Student: The target is an MmcQ/YjbR family DNA-binding protein from Actinomycetes, possibly one domain of it. Its site spans loops, strands and helices, with both basic and hydrophobic side chains.

The target sequence is: MTEGATPTWSADADAHAQKCLRRVRGICLPFPGAAEKVSHGSPTFYTRKVFAVFGGSLKGDHDAPVARNALLFLPDESEREALVQDDCFFVPAYLGPAGWLGLSFHRVGDVDRVDWDEVAELVEMSYRLTAPVTLIRELDGQAGSTRGR

The starting minibinder is: MFSKEEVRKIAEILAEVLKEKGFKATIKAEEYKGGLIALIIVKDPKGNEDIGMISTKSDDPEDALYPLNLKGDDKTFDEVRERFLKKLKEYLSQ

Computed backbone of the complex, before any changes:
């Protein structure tokens, strides 16, 4: 087993990630105008612009489990420095220089122990930084479905 | 999926459009998952940075615009997107 030092993606890690992805979808898709696609191999949530990505990579380690089961989001510039003090957050490859952070679910180990209220707050912050003003107004007025059409 | 040549060309088109709008835009290409990723590194006149990216693992050339935000300047973003898509359509139709 000389290859055991190479990070491996176990069936248990995959099952955990699938549960986390389901929760991320449940948070992201109710936002006004939100849609999902696969971009660069990762589930990606967007309106006009991307506001969340499920799964990323680390510089020099594209297969790192800590980044593979994670939420990528754009934090408010004023919040970024505080957030990176918590070791559950990481700077993702490629997106990091543009200000994005990752929040890893891999180290938590159990989907029910993840603070999904915090995840929802982070996604909303990213959404508000990226979405068109009209969709933000919909969010604040509690949705387009009740808008009178 | 795109070939390496297509990835480079898509990145060049986006960089060209961004330069037309007054941004500095440079391309950095590197190996990515057995293919190529091209990063479009963007700077505005104030020195704020942004990134576009397209790879041989992408199925959608519009991925090049993700995760561009342009500091929330939606008007400029829409103009870049419209111009990029027009030039891209011309390229892909050849």
């Amino acid at each position: 087993m000389t290859e055991g030092a190479t990070p491996t993606w176990s069936a248990d890690a995959d099952a955990h990630a699938q549960k986390c992805l389901r929760r991320v979808r449940g948070i992201c898709l109710p936002f006004p105008g939100a849609a999902e696609k696969v971009s660069h191999g990762s589930p990606t949530f967007y309106t006009r612009k991307v506001f969340a990505v499920f799964g990323g990579s680390l510089k020099g380690d594209h297969d790192a489990p800590v980044a593979r089961n994670a939420l990528l989001f754009l934090p408010d510039e004023s919040e970024r420095e505080a957030l990176v003090q918590d070791d559950c957050f990481f700077v993702p490859a490629y997106l990091g220089p543009a200000g994005w952070l990752g929040l890893s679910f891999h180290r938590v180990g159990d989907v029910d122990r993840v603070d999904w209220d915090e995840v929802a707050e982070l996604v909303e912050m990213s959404y508000r930084l990226t979405a068109p003003v009209t969709l933000i107004r919909e969010l604040d007025g509690q949705a387009g479905s009740t808008r009178g059409r | 999926m795109f070939s390496k040549e297509e990835v480079r060309k898509i990145a060049e088109i986006l960089a060209e459009v961004l330069k037309e709008k007054g941004f500095k835009a440079t391309i950095k290409a590197e190996e990515y998952k057995g293919g190529l990723i091209a990063l479009i590194i963007v700077k505005d006149p104030k020195g704020n940075e942004d990134i576009g990216m397209i790879s041989t693992k992408s199925d959608d050339p519009e991925d090049a615009l993700y995760p561009l935000n342009l500091k929330g300047d939606d008007k400029t973003f829409d103009e870049v997107r419209e111009r990029f898509l027009k030039k891209l359509k011309e390229y892909l139709s050849q």

How should I read the results?

Tutor: Structures and binding effects alike are computed, so treat them as plausible estimates rather than measurements.

Student: Binder M53, on strand 3, touches target H40, Y94 and L95, with a backbone hydrogen bond to H40. Does M53Q improve binding?

Tutor: No, predicted binding is worse. Glutamine keeps only the packing against H40, suggesting that this patch prefers a hydrophobic side chain.

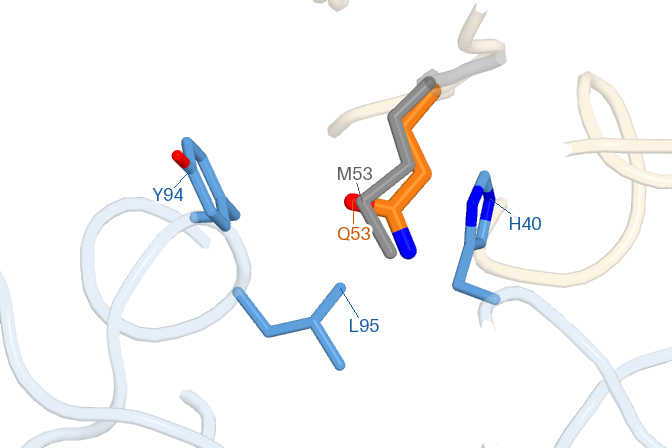
M53Q, with the old side chain gray, the new one orange, and target H40, Y94 and L95 blue. Only one of the repeated predictions is pictured each time, with dashes for its possible hydrogen bonds; only those that persist from model to model count as bonds in the text.

Student: Binder F77, on helix 3, rests against target R48 and K49. What does F77L do to binding?

Tutor: It greatly weakens predicted binding. Leucine reaches only K49, and binder D74 loses its salt bridge to R48. A broad ring probably supports these long side chains better.

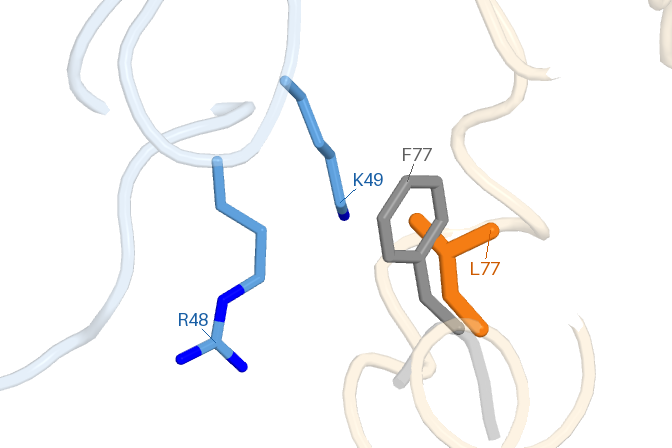
F77L beside target R48 and K49.

Student: Is F77E, replacing that same ring, a neutral change?

Tutor: No, it's predicted to be very detrimental. Glutamate forms salt bridges with target R48 and K49, yet charge pairing apparently cannot replace the ring's packing.

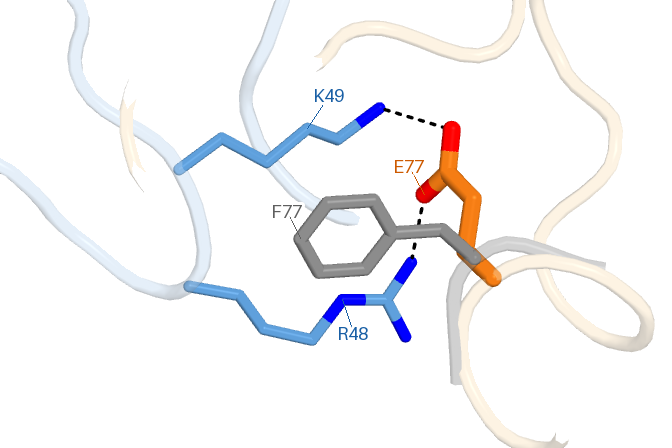
F77E beside target R48 and K49.

Student: Binder E31, on strand 1, grazes target H62. Does E31P improve binding?

Tutor: Yes, predicted binding improves, making this mutant the running best. Proline also just grazes H62, so the contacts don't explain the gain.

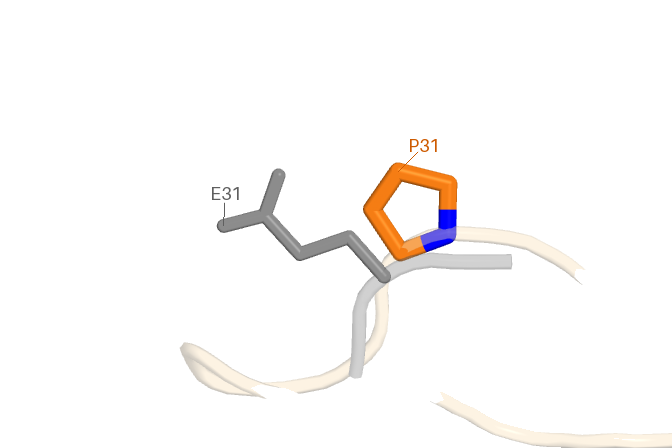
E31P, with no target residue near enough to show.

Student: Binder E30 hydrogen-bonds to target Y94, which binder L39 also touches. Binder Y66, on helix 2, now meets target S39, H40, T44, V50 and V53. What does E30R/L39I/Y66K do?

Tutor: It sharply weakens predicted binding. The mutant cannot be placed reliably on the target, so its contacts are unknown, and no single change can be blamed.

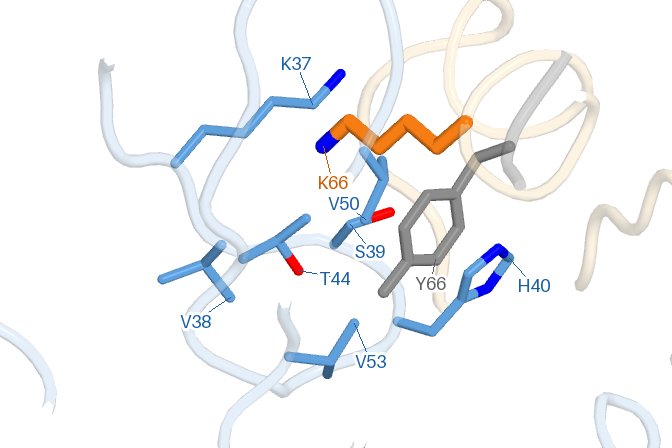
Y66K, overlaid on the earlier design's pose, near target S39, H40, T44, V50 and V53.

Student: Is Y66R alone, replacing that same tyrosine, neutral?

Tutor: No, it's predicted to be beneficial and joins the running best. Arginine lies against target Y46 and makes a backbone-to-backbone hydrogen bond with V50, despite the like charge of target K37 nearby. Binder D59 replaces D60 as K37's partner. The Y46 contact may help, though packing also shifts elsewhere.

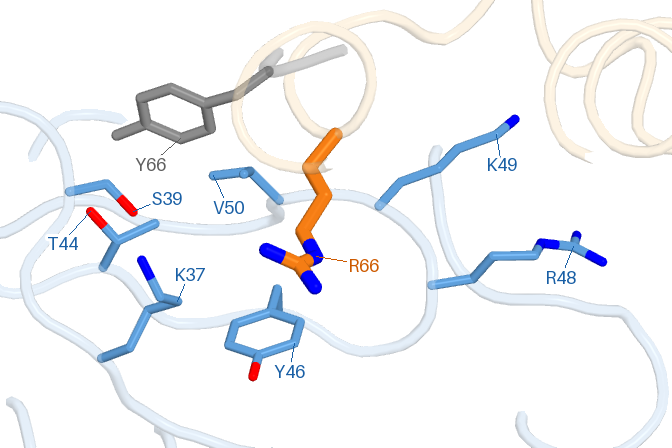
Y66R among target K37, Y46 and V50.

Student: Binder D74, on helix 3, forms salt bridges with target R48 and K49. Does E30H/R66K/D74E, which also alters the partners of target Y94 and Y46, improve binding?

Tutor: No, predicted binding is much worse. Histidine touches Y94 without the hydrogen bond, lysine keeps arginine's contacts, and glutamate turns toward target P132 and V133. The lost polar contacts may matter, but the effects are entangled.

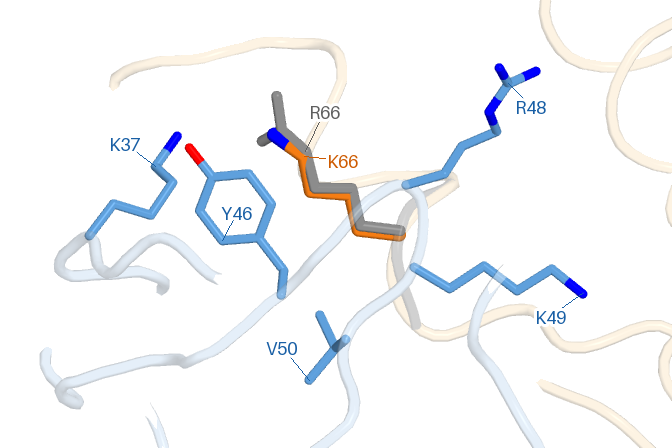
R66K among target K37, Y46 and V50.

Student: Binder Y32, in a loop, touches target H40 and Y94 and hydrogen-bonds to H40's backbone. Binder D50 and L68 only brush target A98 and K49, respectively. What does Y32F/D50S/L68A do?

Tutor: It weakens predicted binding. Phenylalanine keeps the packing without the hydrogen bond, serine still brushes A98, and alanine has no lasting contact. Binder D74 and D78 stop packing against target R48, which may contribute.

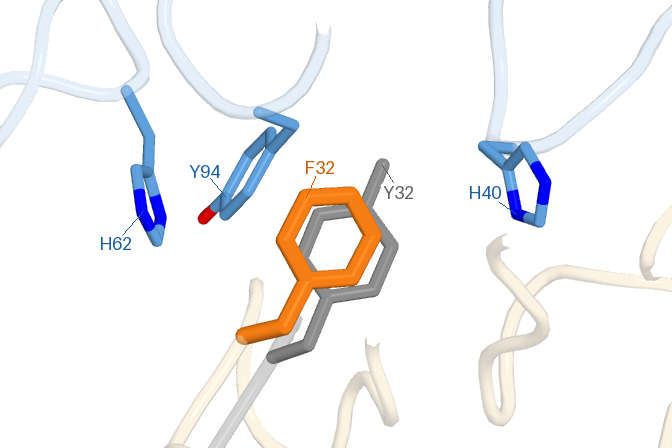
Y32F near target H40, H62 and Y94.

Student: Binder K57 skims target H40, binder K71 pairs with target E77, and binder F77 lies against target R48 and K49. Is K57Y/K71D/F77P neutral?

Tutor: No, it's predicted to be highly detrimental. Neither tyrosine nor aspartate holds a contact, while proline still touches R48 and K49. The lost salt bridge and proline's strain on a helix are both plausible causes.

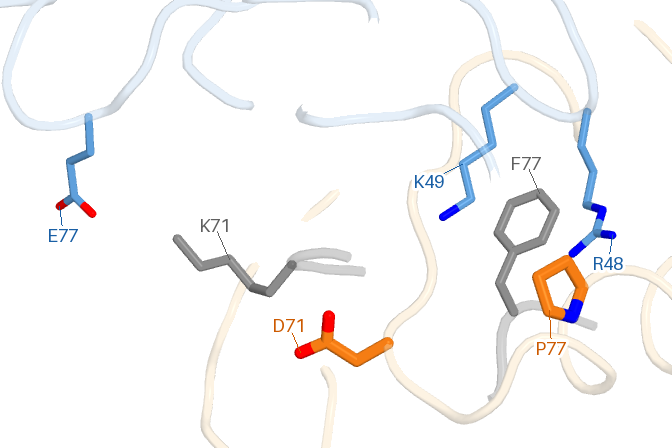
F77P and K71D with target R48, K49 and E77.

Student: Binder E49, on strand 3, hardly reaches target P97 and A98. Does Y32F/E49I/F77Y, which also swaps the rings against target H40/Y94 and R48/K49, improve binding?

Tutor: Yes, predicted binding improves, and all three changes enter the running best. Both rings keep their packing partners, isoleucine meets target P97, and binder I51 shifts from P97 to target L95. Better hydrophobic coverage may help, though no change is tested alone.

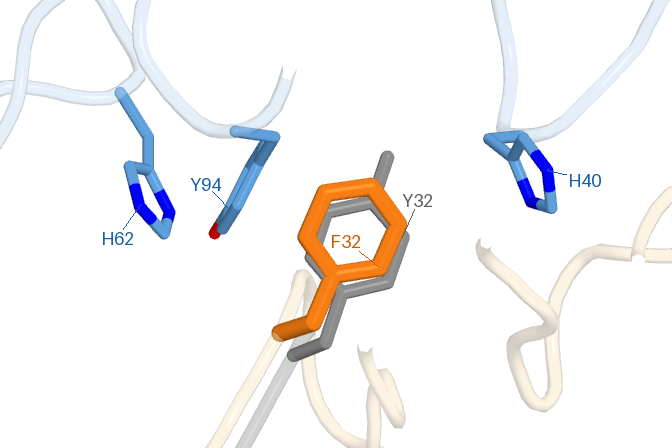
Y32F near target H40, H62 and Y94.

Student: Binder L68, in a loop, only brushes target K49. What does L68W do?

Tutor: It greatly weakens predicted binding. Tryptophan adds no contact, while binder N69 loses a hydrogen bond to K49, and binder I49 and I51 lose packing. Its bulk may disturb how the binder sits.

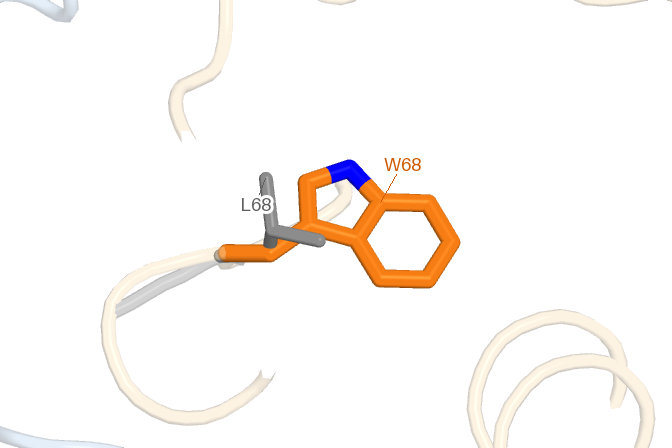
L68W, with no target residue near enough to show.

Student: Binder D74 still pairs with target R48 and K49. Is D74M neutral?

Tutor: Yes, it's predicted to be about neutral, so the running best stands. Methionine rests against target K49 and P132, perhaps offsetting the lost salt bridges.

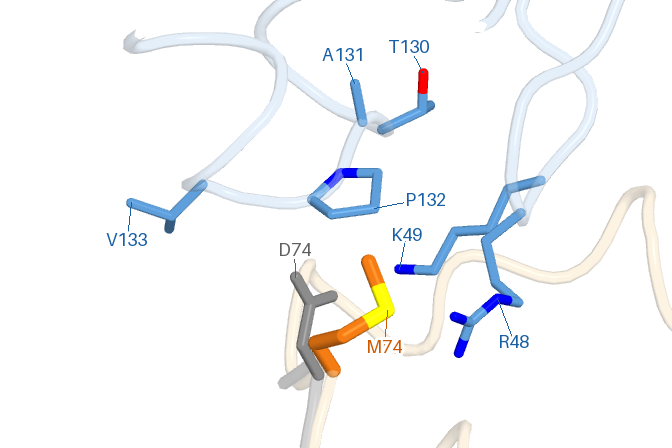
D74M near target R48, K49 and P132.

Student: Does D74E, lengthening that same acidic side chain, improve binding?

Tutor: No, the prediction is roughly neutral, and aspartate stays. Glutamate keeps both salt bridges, so either length seems to fit.

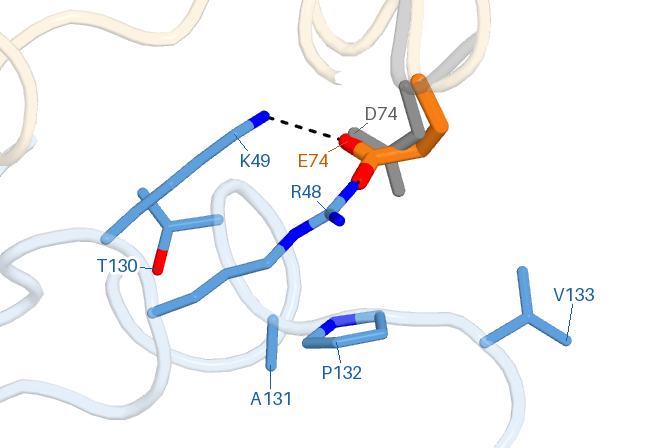
D74E near target R48, K49 and P132.

Student: Binder G72, in a loop, makes only glancing contact with target K49. What does G72L do?

Tutor: It weakens predicted binding. Leucine finds no stable partner, and binder K71 loses its salt bridge to target E77. Glycine may permit the loop shape that positions K71.

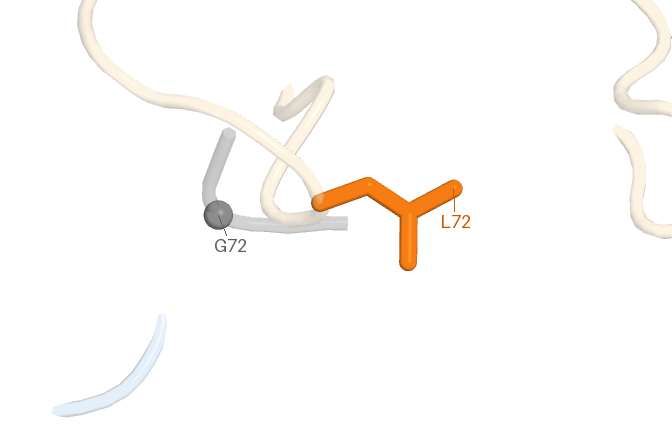
G72L, with the old binder overlaid on the new pose.

Student: Binder R66 contacts target Y46 and V50. Is reverting it, R66Y, neutral?

Tutor: No, it's predicted to be detrimental. Tyrosine touches target K37 and V50 and keeps the backbone hydrogen bond, but leaves Y46. That again suggests the Y46 contact is useful.

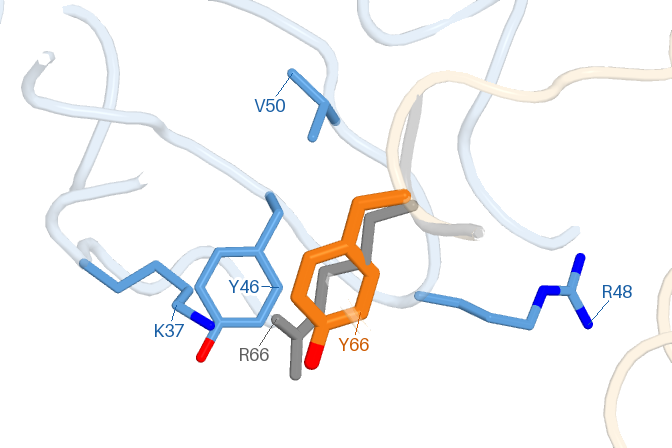
R66Y among target K37, Y46, R48 and V50.

Student: Binder I54, on strand 3, scarcely reaches target H40. Does I54F improve binding?

Tutor: No, predicted binding holds about steady, and isoleucine stays. The ring also scarcely reaches H40, so it probably adds little to the interface.

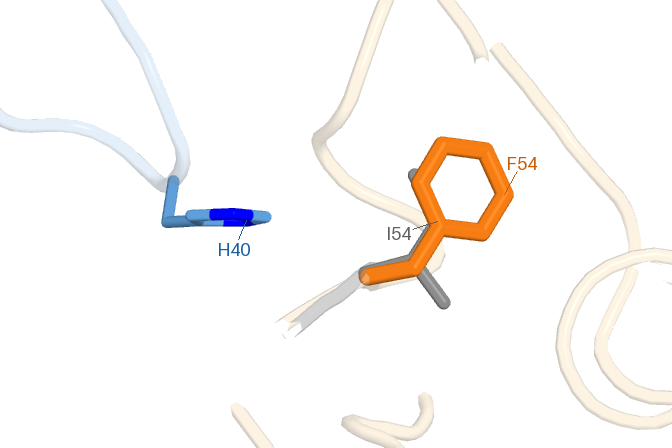
I54F near target H40.

Student: Which design is best overall?

Tutor: It carries E31P/Y32F/E49I/Y66R/F77Y, with a confidently modelled interface and far better predicted binding than the start.

Its sequence is: MFSKEEVRKIAEILAEVLKEKGFKATIKAEPFKGGLIALIIVKDPKGNIDIGMISTKSDDPEDALRPLNLKGDDKTYDEVRERFLKKLKEYLSQ

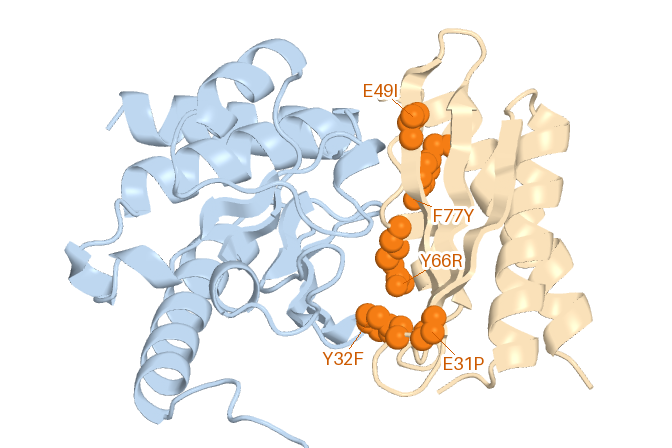
The final complex, with the target pale blue, the binder pale orange and the changed side chains as orange spheres.

Student: What does this target want from a binder?

Tutor: The predictions favor hydrophobic side chains at binder positions 32, 37, 39, 49, 51 and 53, covering target H40, Y94, L95, P97 and A98. They favor an aromatic ring at binder 77 against target R48 and K49, arginine at 66 against target Y46, and proline at 31 for unclear reasons.

Polar contacts surround these. Binder E30 and N69 hydrogen-bond to target Y94 and K49, respectively. Binder D59 and D63 pair with target K37, binder K71 with target E77, and binder D74 and D78 with target R48, although position 74 also accepts methionine or glutamate.

The predictions argue against glutamine at binder 53, tryptophan at 68, leucine at 72, and giving up the ring at 77, even for new salt bridges.